The surface that this nanobody covered was formed mainly by helices, with a stretch of strand and some loop at its edges. It mixed nonpolar side chains with a few polar and charged ones, and it belonged to a DUF2007 domain-containing protein from Desulfobacca.

Target sequence: MNLDDAIVLETFTNYIAAEMTAGLLESEGVEARVVTDDGGGMYPSLRLTLGVRLMVYREDEARAREILAAMAEVPETDEAS

Starting nanobody: QVQLVESGGGLVQAGGSLRLSCTASGYKGPALYMAWYRQAPGKERELVAAIDIRGYTYYADSVKGRFTISRDNTKNTVSLQMDSLKPEDTAVYYCNAFLYIPESSRIEDFWGQGTQVTVSS

Folding the sequences together gives this model.
Amino acid sequence: MNLDDAIVLETFTNYIAAEMTAGLLESEGVEARVVTDDGGGMYPSLRLTLGVRLMVYREDEARAREILAAMAEVPETDEAS
Amino acid sequence: QVQLVESGGGLVQAGGSLRLSCTASGYKGPALYMAWYRQAPGKERELVAAIDIRGYTYYADSVKGRFTISRDNTKNTVSLQMDSLKPEDTAVYYCNAFLYIPESSRIEDFWGQGTQVTVSS
């Protein structure tokens, strides 16, 4: 992924959650990248301060958000609609 | 309002088993991600196991092969089966979930109050 063409979809404080969400998007055909701002491990505690960022291509933002929203819906009940 | 409620903690002898359970009450959709953390006295809270909505799992090296995380896809319930327990597993275990909140179009994280697990030698 070229990060110049990407936006921050969500920010996490948990690297594993960010990676799992990226995998979820990729399983639906949206390329995603997890980026940390910890200086390549020089300042590990800054990762908790600066966040773990989930990046997608700008053109994919709407689709990515739709995927996450759809997965969070209750598939067997229509009462939320 | 959303609450994460843990259960299943207690006292057990080394080599024994416990099953923890956690339910995200007040939330109708499936959680995108659920996890168990633990914190022993004098130590930092550490990630033990996690599972996402697809069923993909993560385990800390210290628990691989002994602990199994699972979730009920029709409920917001996550469980942690803990087998071959050791005194080193003694800690407060916390449930964590990342939930999509339609009103804000954001993912938010939630934490339970914790349940004590004590493993005696």

Residues are numbered sequentially along each chain, without an antibody numbering scheme. Every structure here was predicted, and every binding outcome came from scoring those modelled interfaces, not from measurement. Each design was made from the best one so far, called the reference, and compared with it. All substitutions were in the binder's loops, CDR1, CDR2 and CDR3.

The first design, Ile51Val/Asp52Ala/Tyr100Val, was predicted to bind worse than the starting nanobody. In CDR2, Ile51 had grazed the target's Met20 and Asp52 had rested against it, while Tyr100 in CDR3 had covered the target's Ala69 and Ala72. All three replacements were smaller and may have left gaps, but the variant had no reliable placement in which to check.

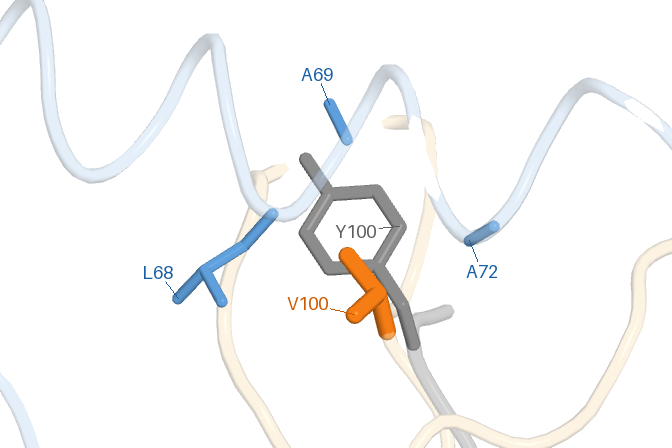
Tyr100Val near the target's Leu68, Ala69 and Ala72, with the old side chain gray, the new one orange and target residues blue. Dashes in these pictures mark polar contacts in a single prediction; a bond that most other predictions lack is treated as absent in the text.

With Tyr100Trp alone, computed binding went up. Tryptophan kept the contacts with the target's Ala69 and Ala72 and extended to Arg65 and Leu68. The binder's Leu32 also met Leu68, and the backbone of its Ser105 gained a hydrogen bond to Arg65. Alanines leave room on a helix face, and the broad indole ring probably filled it better. This design became the reference.

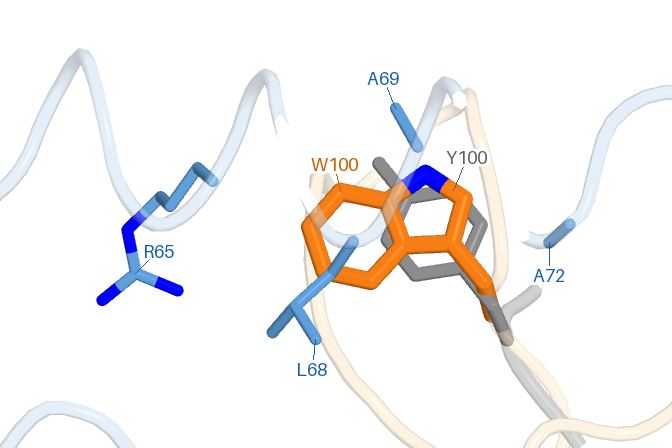
Tyr100Trp beside the target's Arg65, Leu68, Ala69 and Ala72.

Ile53Leu, in CDR2, scored about level with the reference and was not kept. Leucine lay against the target's Leu24 and Met71 just as isoleucine had, although the binder's Leu32 lost touch with Leu68. This nonpolar patch seemed to accept either branching pattern.

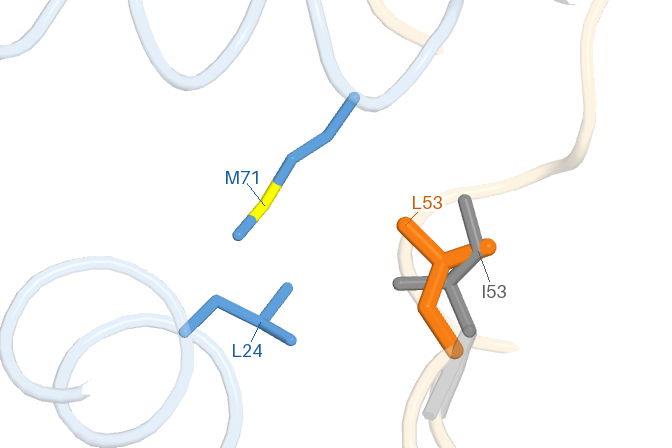
Ile53Leu with the target's Leu24 and Met71.

Tyr27Asp/Arg54Tyr/Tyr56Phe scored far below the reference. Arg54 had lain along the target's Gly23 and Leu24, hydrogen bonding to the Gly23 backbone. Tyrosine there gave up Gly23 but kept Leu24, reached Met71 and hydrogen bonded to Glu28. Asp27, in CDR1, lost a faint contact with the target's Ala72, and position 56 still only brushed Met20. These exchanges did not readily explain so large a drop.

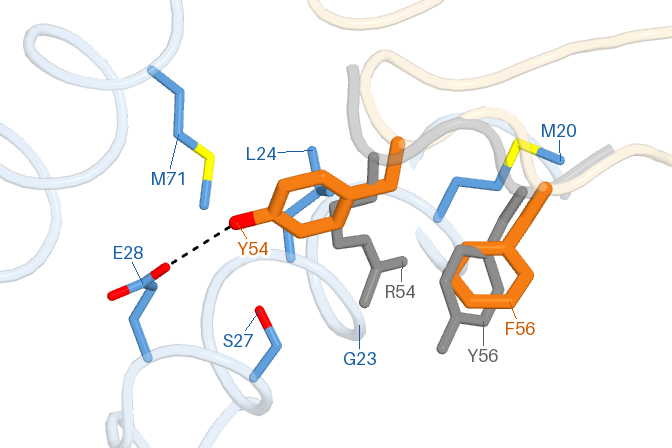
Arg54Tyr and Tyr56Phe near the target's Met20, Gly23, Leu24, Glu28 and Met71.

Leu32Tyr/Ile107Lys was predicted to bind much worse. Leu32 in CDR1 had touched the target's Leu68, and Ile107 in CDR3 had leaned on its Glu10 and Phe12, with a backbone hydrogen bond to Glu10. Lysine near a glutamate might look attractive, but the pair of substitutions left no dependable model of the complex. Crowding at 32 or poorer nonpolar contact at 107 could have been responsible.

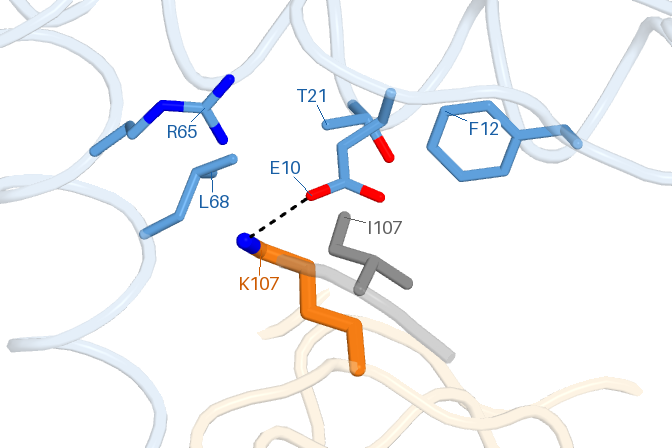
Ile107Lys with the target's Glu10 and Phe12.

For Asp52His/Trp100Tyr, computed binding fell sharply. Asp52 had sat against the target's Met20, and Trp100 had spanned the helix from Arg65 to Ala72; the variant could not be placed with confidence. Returning to tyrosine presumably surrendered the earlier gain. Since the starting nanobody had bound in the model with tyrosine there, histidine at 52 probably did further harm.

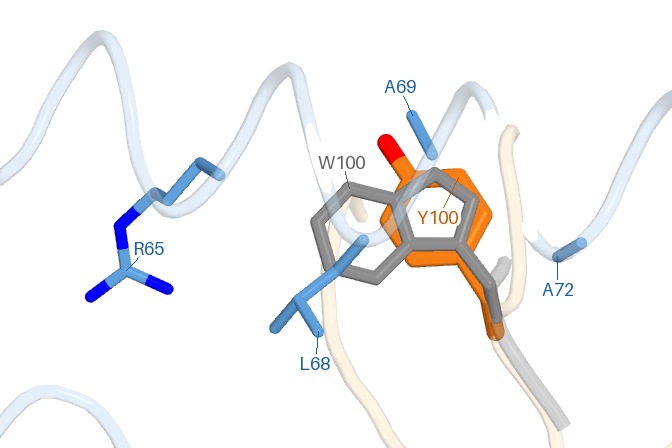
Trp100Tyr by the target's Arg65, Leu68, Ala69 and Ala72.

Pro30Asn/Ser105Thr/Ile107Thr scored below the reference. In CDR1, Asn30 kept proline's contact with the target's Ala72 and added a hydrogen bond between their backbones, while the binder's Leu32 gained Met71 and Ala72. Thr105 preserved the backbone bond to the target's Arg65. Thr107 added a hydrogen bond to Glu10 but lost isoleucine's packing against Glu10 and Phe12. That lost packing may have outweighed the new bonds.

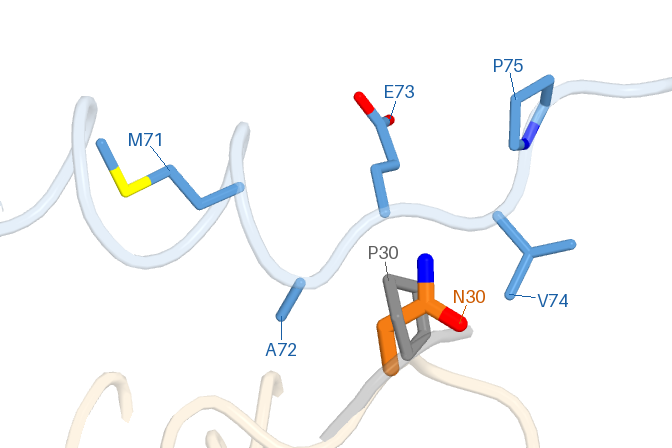
Pro30Asn near the target's Met71, Ala72 and Val74.

Asp52Gln/Ile53Lys sent computed binding far down. Gln52 stayed against the target's Met20, hydrogen bonded to its backbone and reached Leu24, and the binder's Leu32 picked up Met71 and Ala72. Lys53, however, left Leu24 and only skimmed Met71. Putting a charge where isoleucine and leucine had both fitted was the likelier cause, though it was not tested alone.

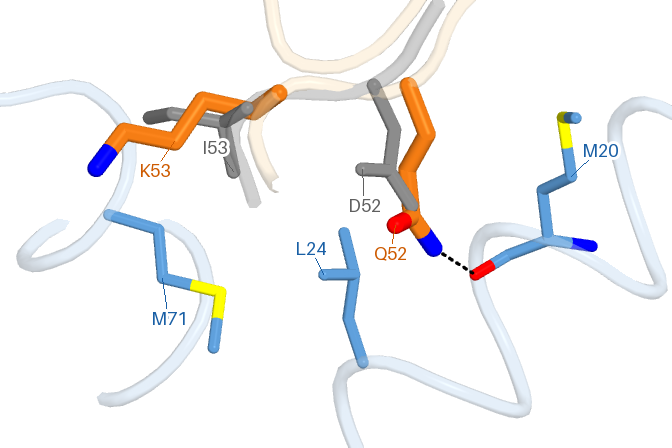
Asp52Gln and Ile53Lys with the target's Met20, Leu24 and Met71.

Gly29Phe/Tyr33Trp/Arg106Leu was predicted to bind far worse. In CDR1, Gly29 had been just within reach of the target's Ala72 and Val74, and Tyr33 had covered Ala17 and Met20. In CDR3, Arg106 had formed a salt bridge with the target's Glu10, despite lying near the like charge of Arg65. No trustworthy complex emerged, so added bulk could not be separated from removal of the charge pair.

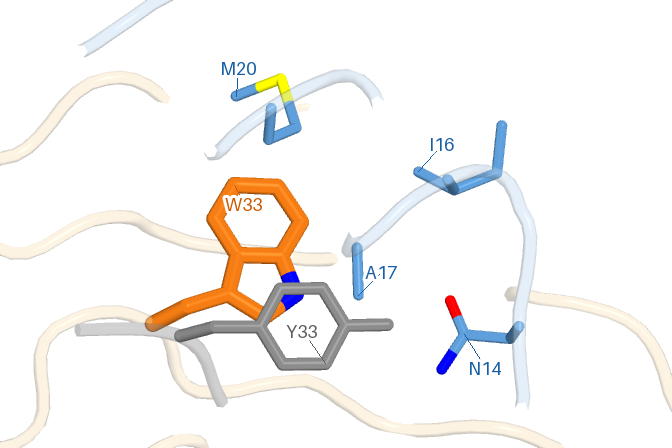
Tyr33Trp near the target's Asn14, Ile16, Ala17 and Met20.

Tyr33Trp/Asp52Lys also scored far below the reference. Both original residues had touched the target's Met20, and the variant had no convincing placement. Two larger side chains may have crowded that methionine, and the reversed charge at 52 was another possible cause.

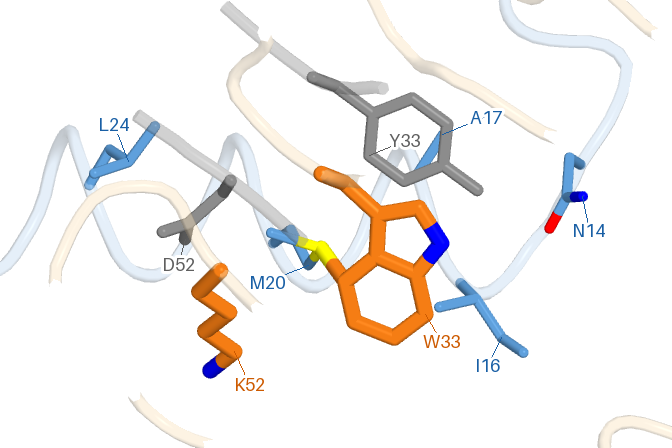
Tyr33Trp and Asp52Lys around the target's Ala17, Met20 and Leu24.

With Tyr33Asp/Tyr58His, computed binding dropped steeply. Tyr33 had lain over the target's Ala17 and Met20, and Tyr58 in CDR2 against Ile16. The variant's position was again uncertain. Both replacements were smaller and more polar, and may have left these nonpolar residues poorly covered.

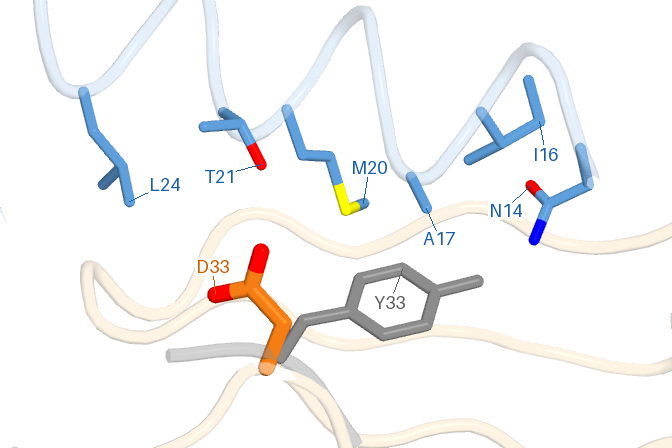
Tyr33Asp, with the variant laid onto the earlier design's pose, near the target's Ala17, Met20 and Thr21.

Trp100Ile was predicted to bind much worse than the reference. Isoleucine still touched the target's Leu68 and Ala72 but lost Arg65 and Ala69. The supporting contacts, from the binder's Leu32 to Leu68 and from its Ser105 to Arg65, disappeared too. This single substitution suggested that the site needed a broad ring, and that being nonpolar was not enough.

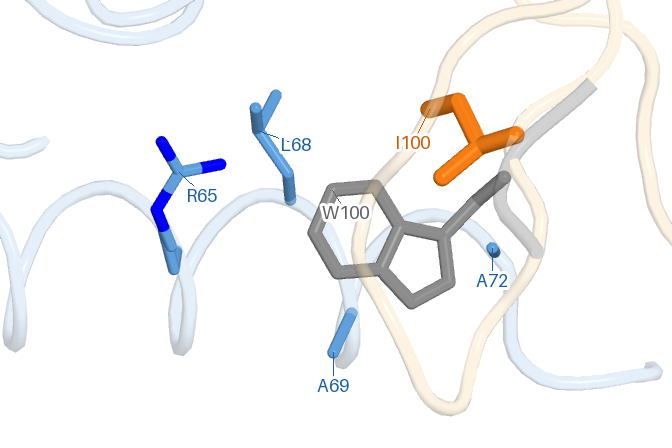
Trp100Ile with the target's Arg65, Leu68, Ala69 and Ala72.

Pro30Ala/Tyr33Glu scored above the reference and replaced it. Glu33 stayed against the target's Met20 and hydrogen bonded to both the side chain and backbone of Thr21. Ala30 traded proline's packing on the target's Ala72 for a bond between their backbones, and the binder's Leu32 gained Leu24. Glutamate is one carbon longer than aspartate, which may have let it reach a polar partner while still covering Met20. The credit could not be divided between the two substitutions.

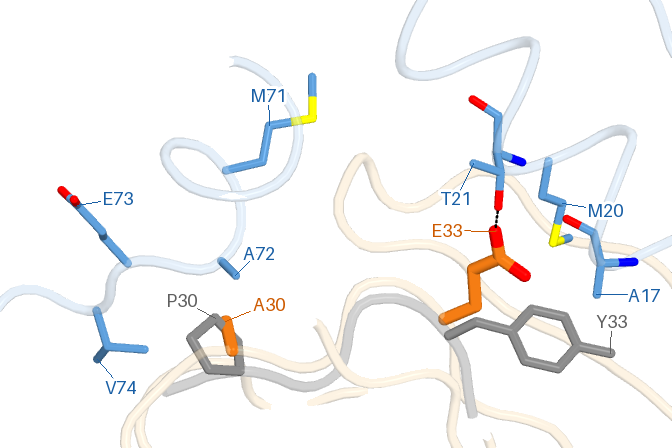
Tyr33Glu and Pro30Ala with the target's Met20, Thr21 and Ala72.

Phe98Met, in CDR3, left computed binding essentially unchanged and was not carried forward. Methionine kept the contact with the target's Phe12 and gave up Ala17. An aromatic ring therefore seemed unnecessary here, provided that a nonpolar side chain still met Phe12.

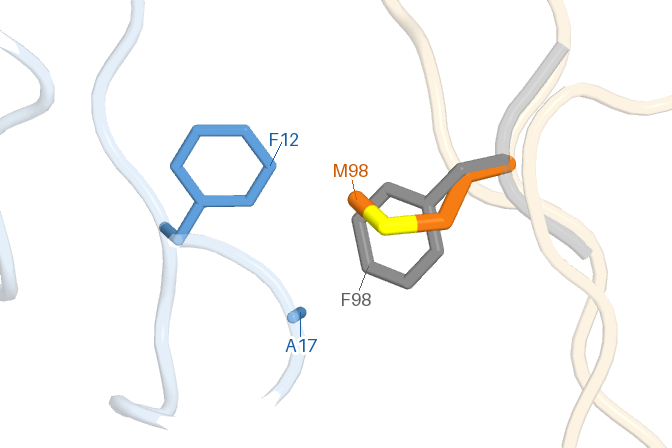
Phe98Met beside the target's Phe12 and Ala17.

Tyr56Val/Phe98Leu/Asp109Glu was predicted to bind better and became the reference. Leu98, like methionine, kept the target's Phe12 and lost Ala17. Val56 grazed Met20 as tyrosine had, and Glu109 in CDR3 just reached the target's Thr13, whereas aspartate had made no lasting contact. The binder's Arg54 exchanged its hydrogen bond to Gly23 for contact with Ser27. These small shifts offered no clear explanation for the gain.

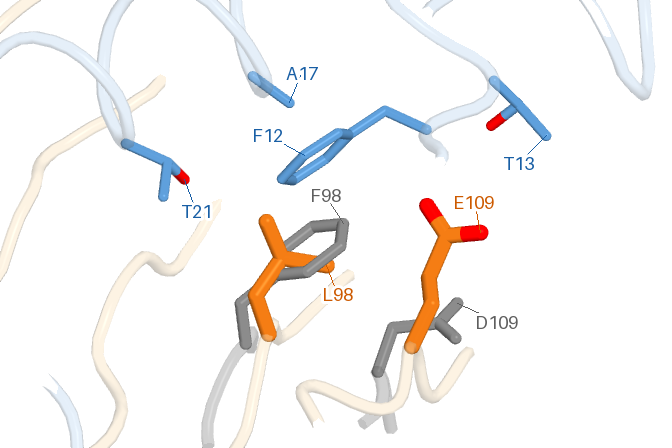
Phe98Leu and Asp109Glu near the target's Phe12, Thr13 and Ala17.

Leu32Arg/Arg106Tyr/Ile107Leu scored far below the reference. Leu32 had bridged the target's Leu24 and Leu68, while Arg106 and Ile107 had both engaged Glu10. The variant gave no reliable complex. A charge between two leucines and the loss of the salt bridge were both plausible causes.

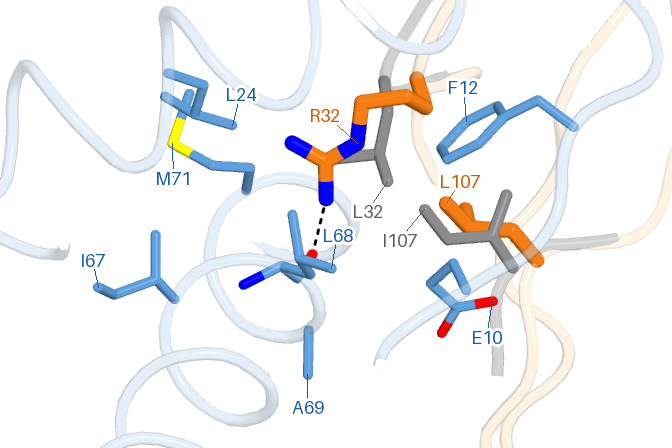
Leu32Arg and Ile107Leu near the target's Glu10, Phe12, Leu24 and Leu68.

The best design overall carried Pro30Ala/Tyr33Glu/Tyr56Val/Phe98Leu/Tyr100Trp/Asp109Glu. It was predicted to bind far better than the starting nanobody, with a confidently modelled interface.

Final sequence: QVQLVESGGGLVQAGGSLRLSCTASGYKGAALEMAWYRQAPGKERELVAAIDIRGVTYYADSVKGRFTISRDNTKNTVSLQMDSLKPEDTAVYYCNALLWIPESSRIEEFWGQGTQVTVSS

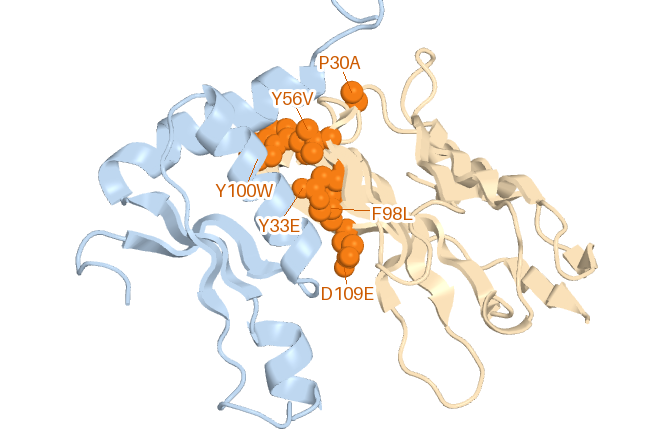
The whole final complex, with the target pale blue, the binder pale orange and the side chains that differ from the start as orange spheres.

The predictions favored, most clearly, tryptophan at binder position 100, spread across the target's Arg65, Leu68, Ala69 and Ala72. Around it they favored aliphatic side chains: leucine at 32 for the target's Leu24 and Leu68, isoleucine or leucine at 53 for Leu24 and Met71, and leucine, methionine or the aromatic phenylalanine at 98 for Phe12. The best design also set Glu33 against the target's Met20 and Thr21, Ala30 against the backbone of Ala72, and Arg106 and Ile107 against Glu10, while Tyr58 and the framework's Leu47 covered Ile16.

The predictions argued against a smaller side chain at 100. Less certainly, because the substitutions came in groups, they argued against positive charge at 32 or 53, tryptophan or aspartate at 33, and replacing Asp52, Arg106 or Ile107. New hydrogen bonds accompanied better computed binding when the nonpolar surface stayed covered, but did not rescue designs that gave up that cover.